Designing a nanobody against a Fusobacterium MarR family regulator

A loop phenylalanine gives this site its character: the starting nanobody cups it between a framework tryptophan and CDR2. More phenylalanines and several lysines lie nearby on the target, a MarR family transcriptional regulator from Fusobacterium. All structures and outcomes here are computed, and none is measured.

Target sequence: MITINTLAYDICYTARKIYQFLTNEFKKFDITPEQFIILATLFEQEGISQMDLALKLDKDKNTVKAIIDNLEKKGFLFKGENKIDKRASLSL

Starting nanobody: QVQLVESGGGLVQAGGSLRLSCAASGFDISDRNMAWYRQAPGKEREWVAAIIIIIDKTKYADSVKGRFTISRDNAKNTVYLQMNSLKPEDTAVYYCYVYASGEYWGQGTQVTVSA

Structure prediction before any mutation:
Amino acid sequence: MITINTLAYDICYTARKIYQFLTNEFKKFDITPEQFIILATLFEQEGISQMDLALKLDKDKNTVKAIIDNLEKKGFLFKGENKIDKRASLSL
Amino acid sequence: QVQLVESGGGLVQAGGSLRLSCAASGFDISDRNMAWYRQAPGKEREWVAAIIIIIDKTKYADSVKGRFTISRDNAKNTVYLQMNSLKPEDTAVYYCYVYASGEYWGQGTQVTVSA
């Protein structure tokens, strides 16, 4: 019981510290850790649709669309890179 | 204030080469993604090449891959587009682009490739 509570605390504490570190490291690139996770997913799965990306990340489709639009504006993503799904405009 | 000034355009025969420059001011190019776009007469502006800083990668549109190279000189705060094996289809106004608290475009430089 005490061991379980200590483990849960350590996991949550470590996750918070990692997130804080990543937030600071990504600030100079004008990107958040959440936005980076979306970029990294797109690197792994070229051509994924926004709907499938939302399902994979357990996020609302409108939230994913807003993040992708912002990343495109910031020059991280470009329309016309997706060979399979032009509507998704996703390819690196 | 952010400014982008393109240069190096001109008339060139098919198969020739040109090097475009984009001199940036008001921000440090090492801190921002930089991109080239082009617009041919009667067509929509299209992406050509980019430098994505967080992954330190260059990316190219399929139509120019293997022929064009984007690069930068951080000391001169300048981005380049080396265009080799030019084709008449590459004829367009070429624009430099950055997002820095807003979208910024250069005024463009004309590239004309004759047959």

Numbering runs sequentially along each chain and follows no antibody scheme. Changes are always to the binder, and each variant is built on the reference, the best design so far.

1. In R32->G + I55->M + Y97->K, the outgoing R32 of CDR1 grazes target K28, I55 of CDR2 rests on target F43, and Y97 of CDR3 hydrogen-bonds to the target K73 backbone. The combination is predicted to be about neutral for affinity, so the reference stays. M55 moves to target F36 and L39, K97 keeps the backbone bond, and G32 has no steady partner. Gains and losses may simply cancel.

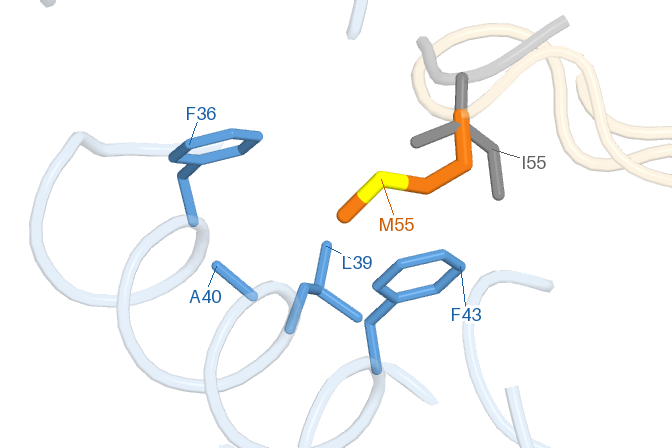
I55->M near target F36, L39, A40 and F43, with the old side chain gray, the new one orange and target residues blue. In every panel, a dashed line is a polar contact in that particular model; some don't hold up in repeat predictions, and the text doesn't count them.

2. R32->F + I52->L + Y97->K + Y99->R again alters positions 32 and 97. It also replaces I52, which lies against target F76 and F78, and Y99, which lies along target K73 and K74. This binder is predicted to bind more weakly than the reference. It has no reliable pose, so contacts cannot explain the loss. K97 is tolerated in variant 1, which casts suspicion on the other three changes.

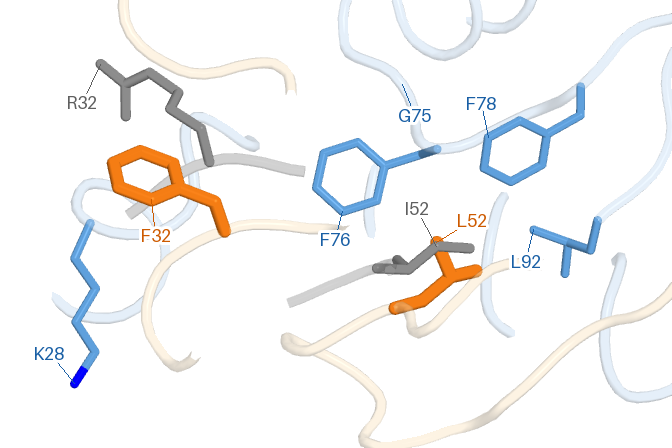
I52->L and R32->F near target K28, G75, F76 and F78.

3. S30->R + D31->Y + I53->A spans CDR1 and CDR2. S30 has no steady partner, D31 brushes target K28, and I53 sits on target F29. Given these changes, the binder is predicted to bind far better, and it becomes the reference. Y31 lies against target K28 and F29, A53 still meets F29, and R30 just reaches it. Binder R32 gains a hydrogen bond to the target K28 backbone, and binder K59 a salt bridge to target E81. Plausibly the tyrosine covers a phenyl ring and a lysine's hydrocarbon stem while the alanine leaves room, though no change is tested alone.

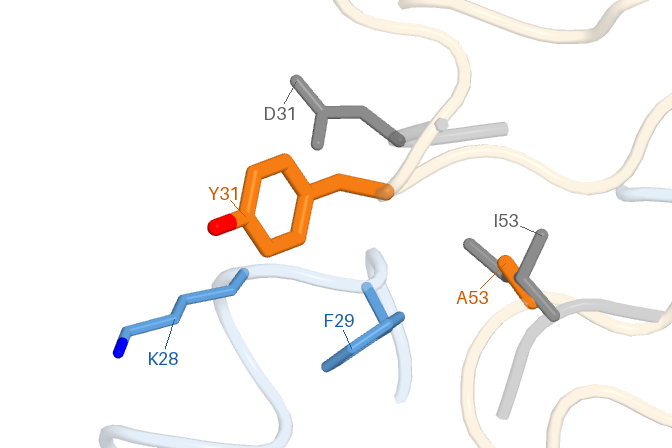
D31->Y and I53->A beside target K28 and F29.

4. R32->E + A53->Y + Y97->W + Y99->Q replaces the residues bonded to the target K28 and K73 backbones (R32 and Y97), the alanine on target F29, and the tyrosine along target K73 and K74. The prediction is strongly affinity-reducing. No dependable pose emerges. A tyrosine at 53 may crowd target F29, but there are no contacts to confirm this.

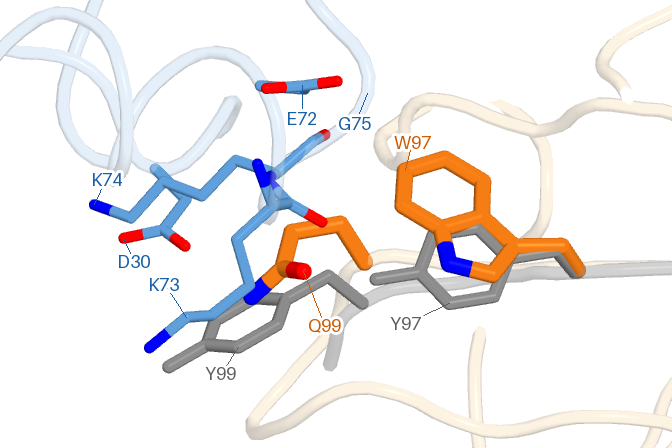
Y99->Q and Y97->W near target D30, K73 and K74, with the variant laid onto the earlier design's pose.

5. Before R30->Y + I54->P + K59->R, R30 skims target F29, I54 nestles among target F26, F29 and F36, and K59 pairs with target E81. Afterwards the binder is expected to lose affinity relative to the reference. Y30 still only skims F29, P54 retains just F29 of its three rings, and R59 lies on target F78 without the salt bridge. Binder I52 and A53 also lose packing. Proline probably fills the aromatic cluster poorly and may distort CDR2.

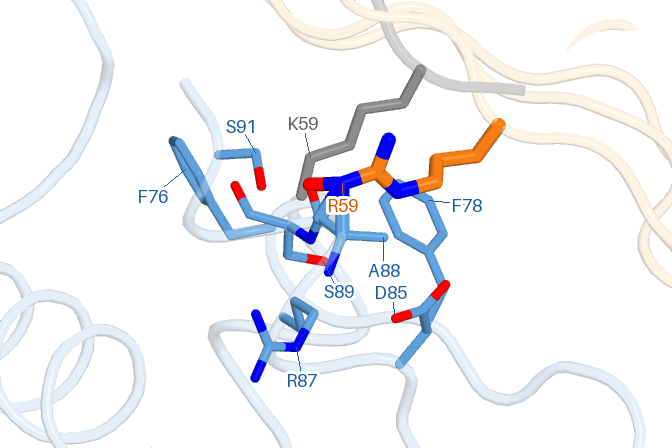
K59->R near target F76, F78, D85 and R87.

6. N33->S + I54->L + Y97->L changes N33, which bonds to the backbone of target K74 and G75 and touches target F76, along with I54 in the cluster and Y97 at target K73. Compared with the reference, this binder shows a predicted loss of affinity. L54 meets the same three rings, but S33 keeps only target G75 and L97 has no steady partner. Binder W47 leaves target F78, and the salt bridge goes too. Weaker anchoring to the target backbone is one possible cause.

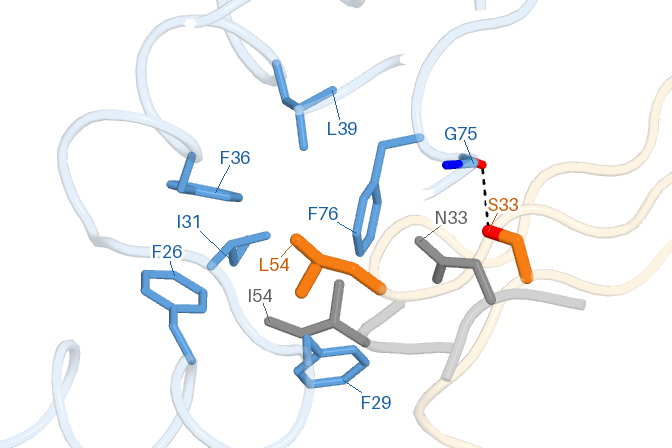
I54->L and N33->S near target F26, F29, F36, G75 and F76.

7. Y31->D + A53->I + I54->P replaces three residues that touch target F29, returning the first two to their starting identities. These substitutions are predicted to reduce affinity sharply, and the model finds no convincing pose. Undoing most of variant 3 while adding proline probably strips away the fit around that ring.

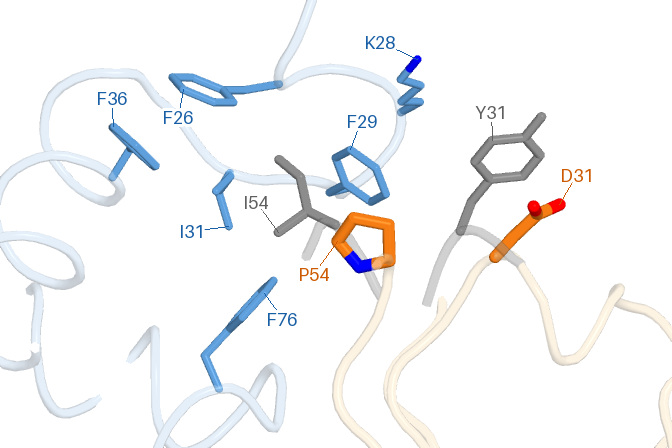
I54->P and Y31->D near target F26, K28, F29 and F36.

8. K59->V + Y99->D + E103->Q alters the partner of target E81, the tyrosine on target K73 and K74, and a CDR3 glutamate resting on target K73. This binder is modelled as binding about as strongly as the reference, which stays. V59 touches target F43, F78 and E81, D99 keeps K74, and Q103 only grazes K73. The salt bridge and Y99 appear dispensable here, although the valine's packing may compensate.

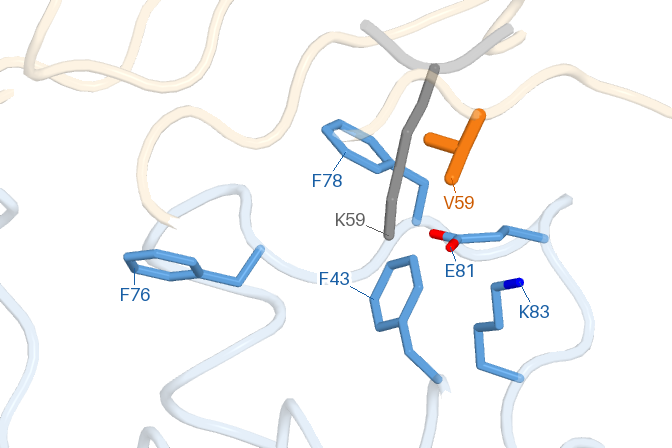
K59->V near target F43, F76, F78 and E81.

9. I54->V + I55->L + S101->D changes I54 in the cluster, I55, now on target F36 and F43, and S101 of CDR3, which has no steady contact. With these changes the binder is predicted to bind better, and it becomes the reference. V54 keeps all three rings, while L55 spreads across target F36, L39, A40 and F43. D101 finds no partner. Binder A35 gains target F78 and I52 gains target F43, though the backbone bonds to target K73 and K74 go. A closer hydrophobic fit along the helix probably outweighs them.

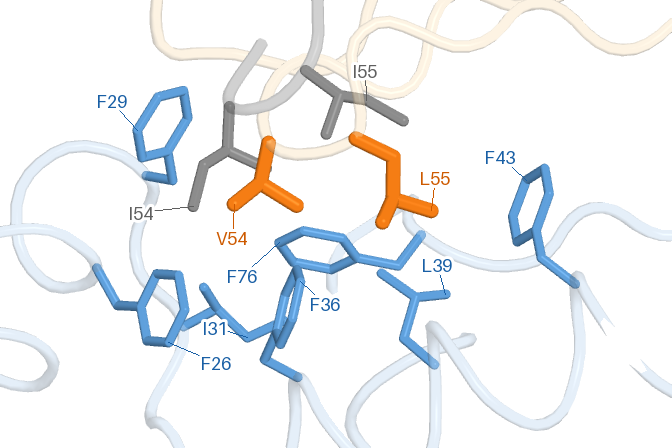
I54->V and I55->L against target F26, F29, F36, L39 and F43.

10. R30->G + Y31->L + I52->Y + Y99->F affects R30 at the edge of target F29, Y31 on target K28 and F29, I52 among target F43, F76 and F78, and Y99 on target K73 and K74. The computed effect is strongly affinity-reducing. Yet L31 and F99 keep their partners, and Y52 adds target L39 and hydrogen bonds to target E81 and the F76 backbone. Binder N33 does lose its bond to target G75. The contacts explain little, but leucine may cover F29 less well, or Y52 may displace the target loop.

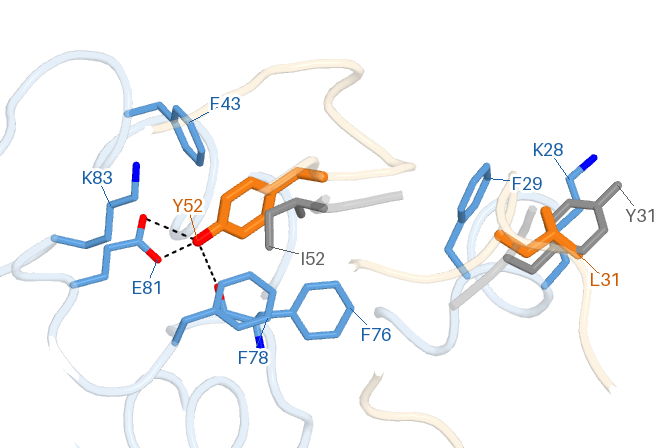
I52->Y and Y31->L near target K28, F29, F43, F76, F78 and E81.

11. Y31->D + R32->L + A50->T + Y97->V replaces both CDR1 residues at target K28, the alanine on target F78, and Y97, which now only brushes target K73 and F78. A large loss of affinity is expected. D31 and T50 keep their predecessors' partners, L32 and V97 have none, and binder I52 loses target F78. Aspartate offers target F29 little nonpolar surface, which may account for part of the drop.

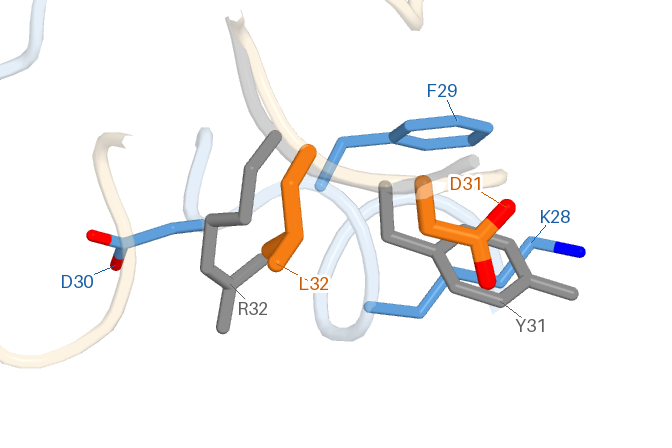
Y31->D and R32->L beside target K28, F29 and D30.

12. Y31->S + A35->R + V54->I changes Y31 on target K28 and F29, A35 of CDR1 on target F78, and V54 in the cluster. Against the reference, this binder shows a large predicted loss of affinity. S31 hardly reaches its partners, and I54 adds target F76. R35 leaves F78 to bond with the backbone of target E72 and K73, while binder N33 switches its bond from target G75 to K74. The new bonds seemingly cannot repay the lost packing.

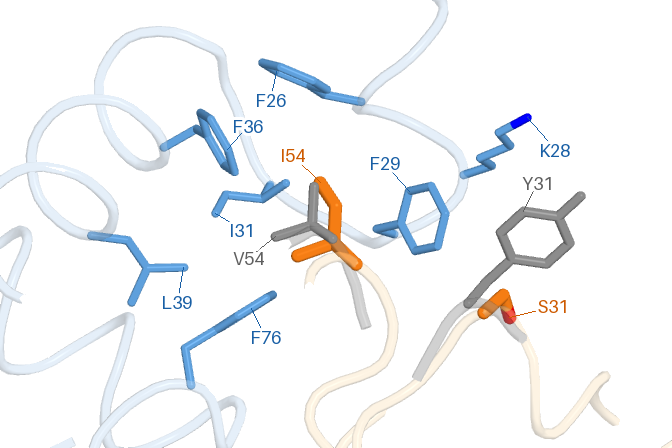
V54->I and Y31->S near target F26, K28, F29, F36 and F76.

13. I52->T + V54->E + K59->L alters two residues surrounded by target phenylalanines, plus the lysine on target F43 and E81. These substitutions are predicted to reduce affinity greatly, and no trustworthy pose results. Burying a glutamate among aromatic rings is generally costly, so E54 is a reasonable suspect, as is the more polar T52.

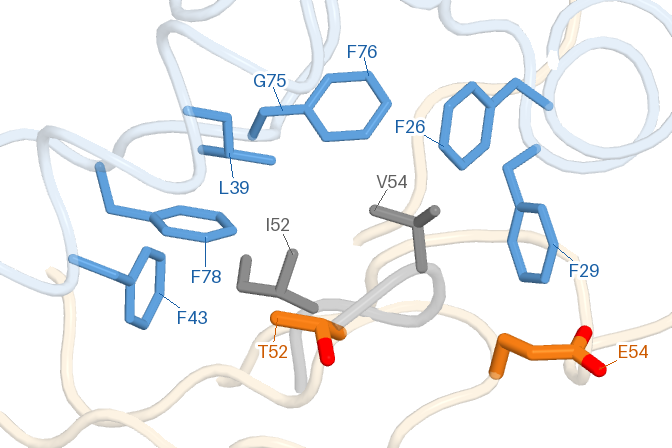
V54->E and I52->T near target F26, F29, F43, F76 and F78, with the variant laid onto the earlier design's pose.

14. In D28->S + R32->N + K59->A + A100->R, binder D28 has no steady contact, R32 bonds to the target K28 backbone, K59 meets target F43 and E81, and A100 grazes target D30. This binder is predicted to bind more strongly and becomes the reference. None of the new residues holds a steady contact, and binder I52 loses target F78, so the contacts do not explain the gain. As in variant 8, the salt bridge looks optional.

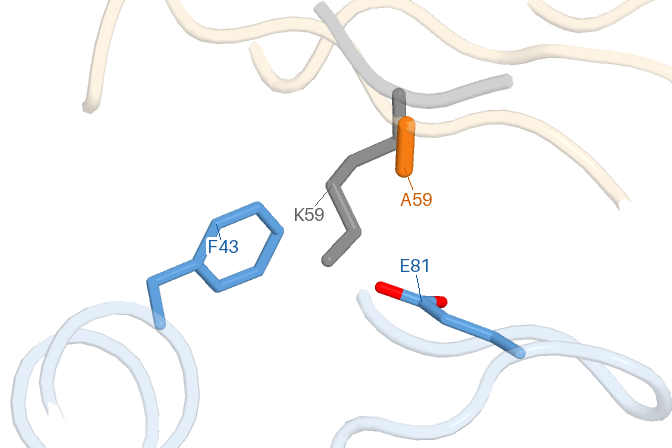
K59->A beside target F43 and E81.

15. A35->S + A53->G + Y97->L changes the alanines on target F78 and F29, and the tyrosine brushing target K73. Given these changes, the binder is expected to bind far worse. No pose is reliable enough to inspect. Each alanine may supply a small, snug nonpolar contact, and glycine could also loosen CDR2.

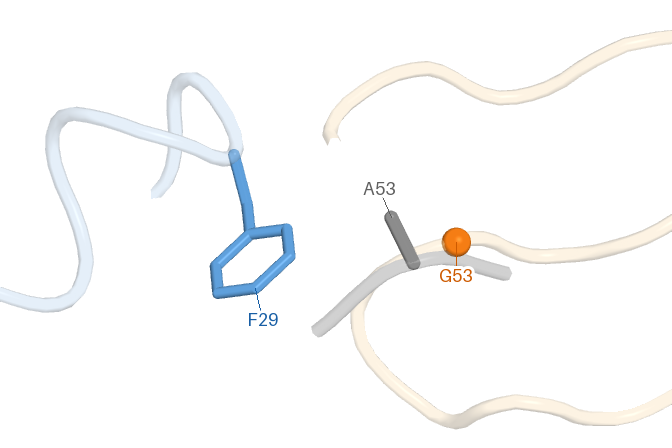
A53->G beside target F29.

16. Y31->L + V54->I + L55->I + A59->K changes Y31 on target K28 and F29, V54 in the cluster, L55 along the helix, and A59, which has no steady partner. The prediction is strongly affinity-reducing. L31 loses target K28, I55 loses target L39 and A40, and I54 keeps the three rings. The salt bridge to target E81 and the backbone bonds to target K73 and K74 return, but apparently cannot make up for the thinner packing.

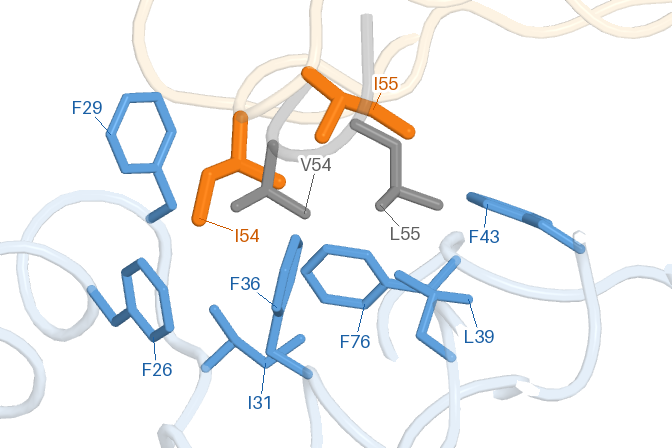
V54->I and L55->I against target F26, F29, F36, L39 and F43.

The best design is variant 14, which also carries the changes from variants 3 and 9. It is predicted to bind far better than the start, with moderate confidence in the modelled interface.

Final nanobody: QVQLVESGGGLVQAGGSLRLSCAASGFSIRYNNMAWYRQAPGKEREWVAAIIAVLDKTAYADSVKGRFTISRDNAKNTVYLQMNSLKPEDTAVYYCYVYRDGEYWGQGTQVTVSA

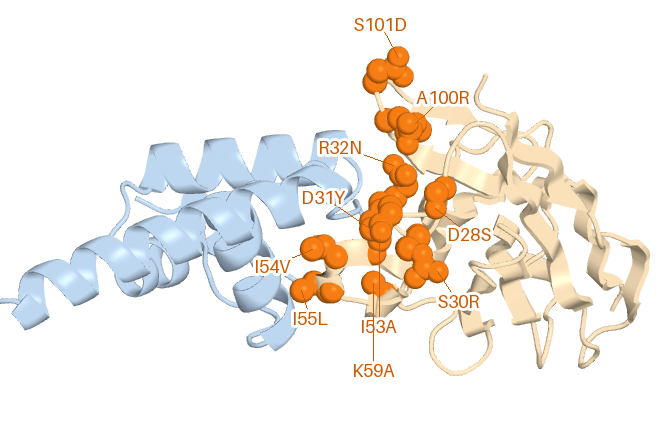
The whole final complex, with the target pale blue, the binder pale orange and side chains that differ from the start as orange spheres.

The predictions favor a close nonpolar fit to the target's phenylalanines, though changes always come in groups and individual credit remains an inference. Tyrosine is favored at binder position 31, covering target K28 and F29, and every variant that replaces it fares far worse. In CDR2, the favored set is I52 on target F43 and F76, a small A53 on F29, a compact V54 among F26, F29 and F36, and L55 across F36, L39, A40 and F43. Binder A35, Y37, W47 and A50 cradle target F78, while N33 bonds to the target G75 backbone.

The predictions argue against proline or charge at 54, bulk or glycine at 53, and polar replacements at 35. Positions 32, 59 and 99 appear more forgiving. Extra hydrogen bonds or a salt bridge to target E81 do not seem worth any sacrifice of hydrophobic packing.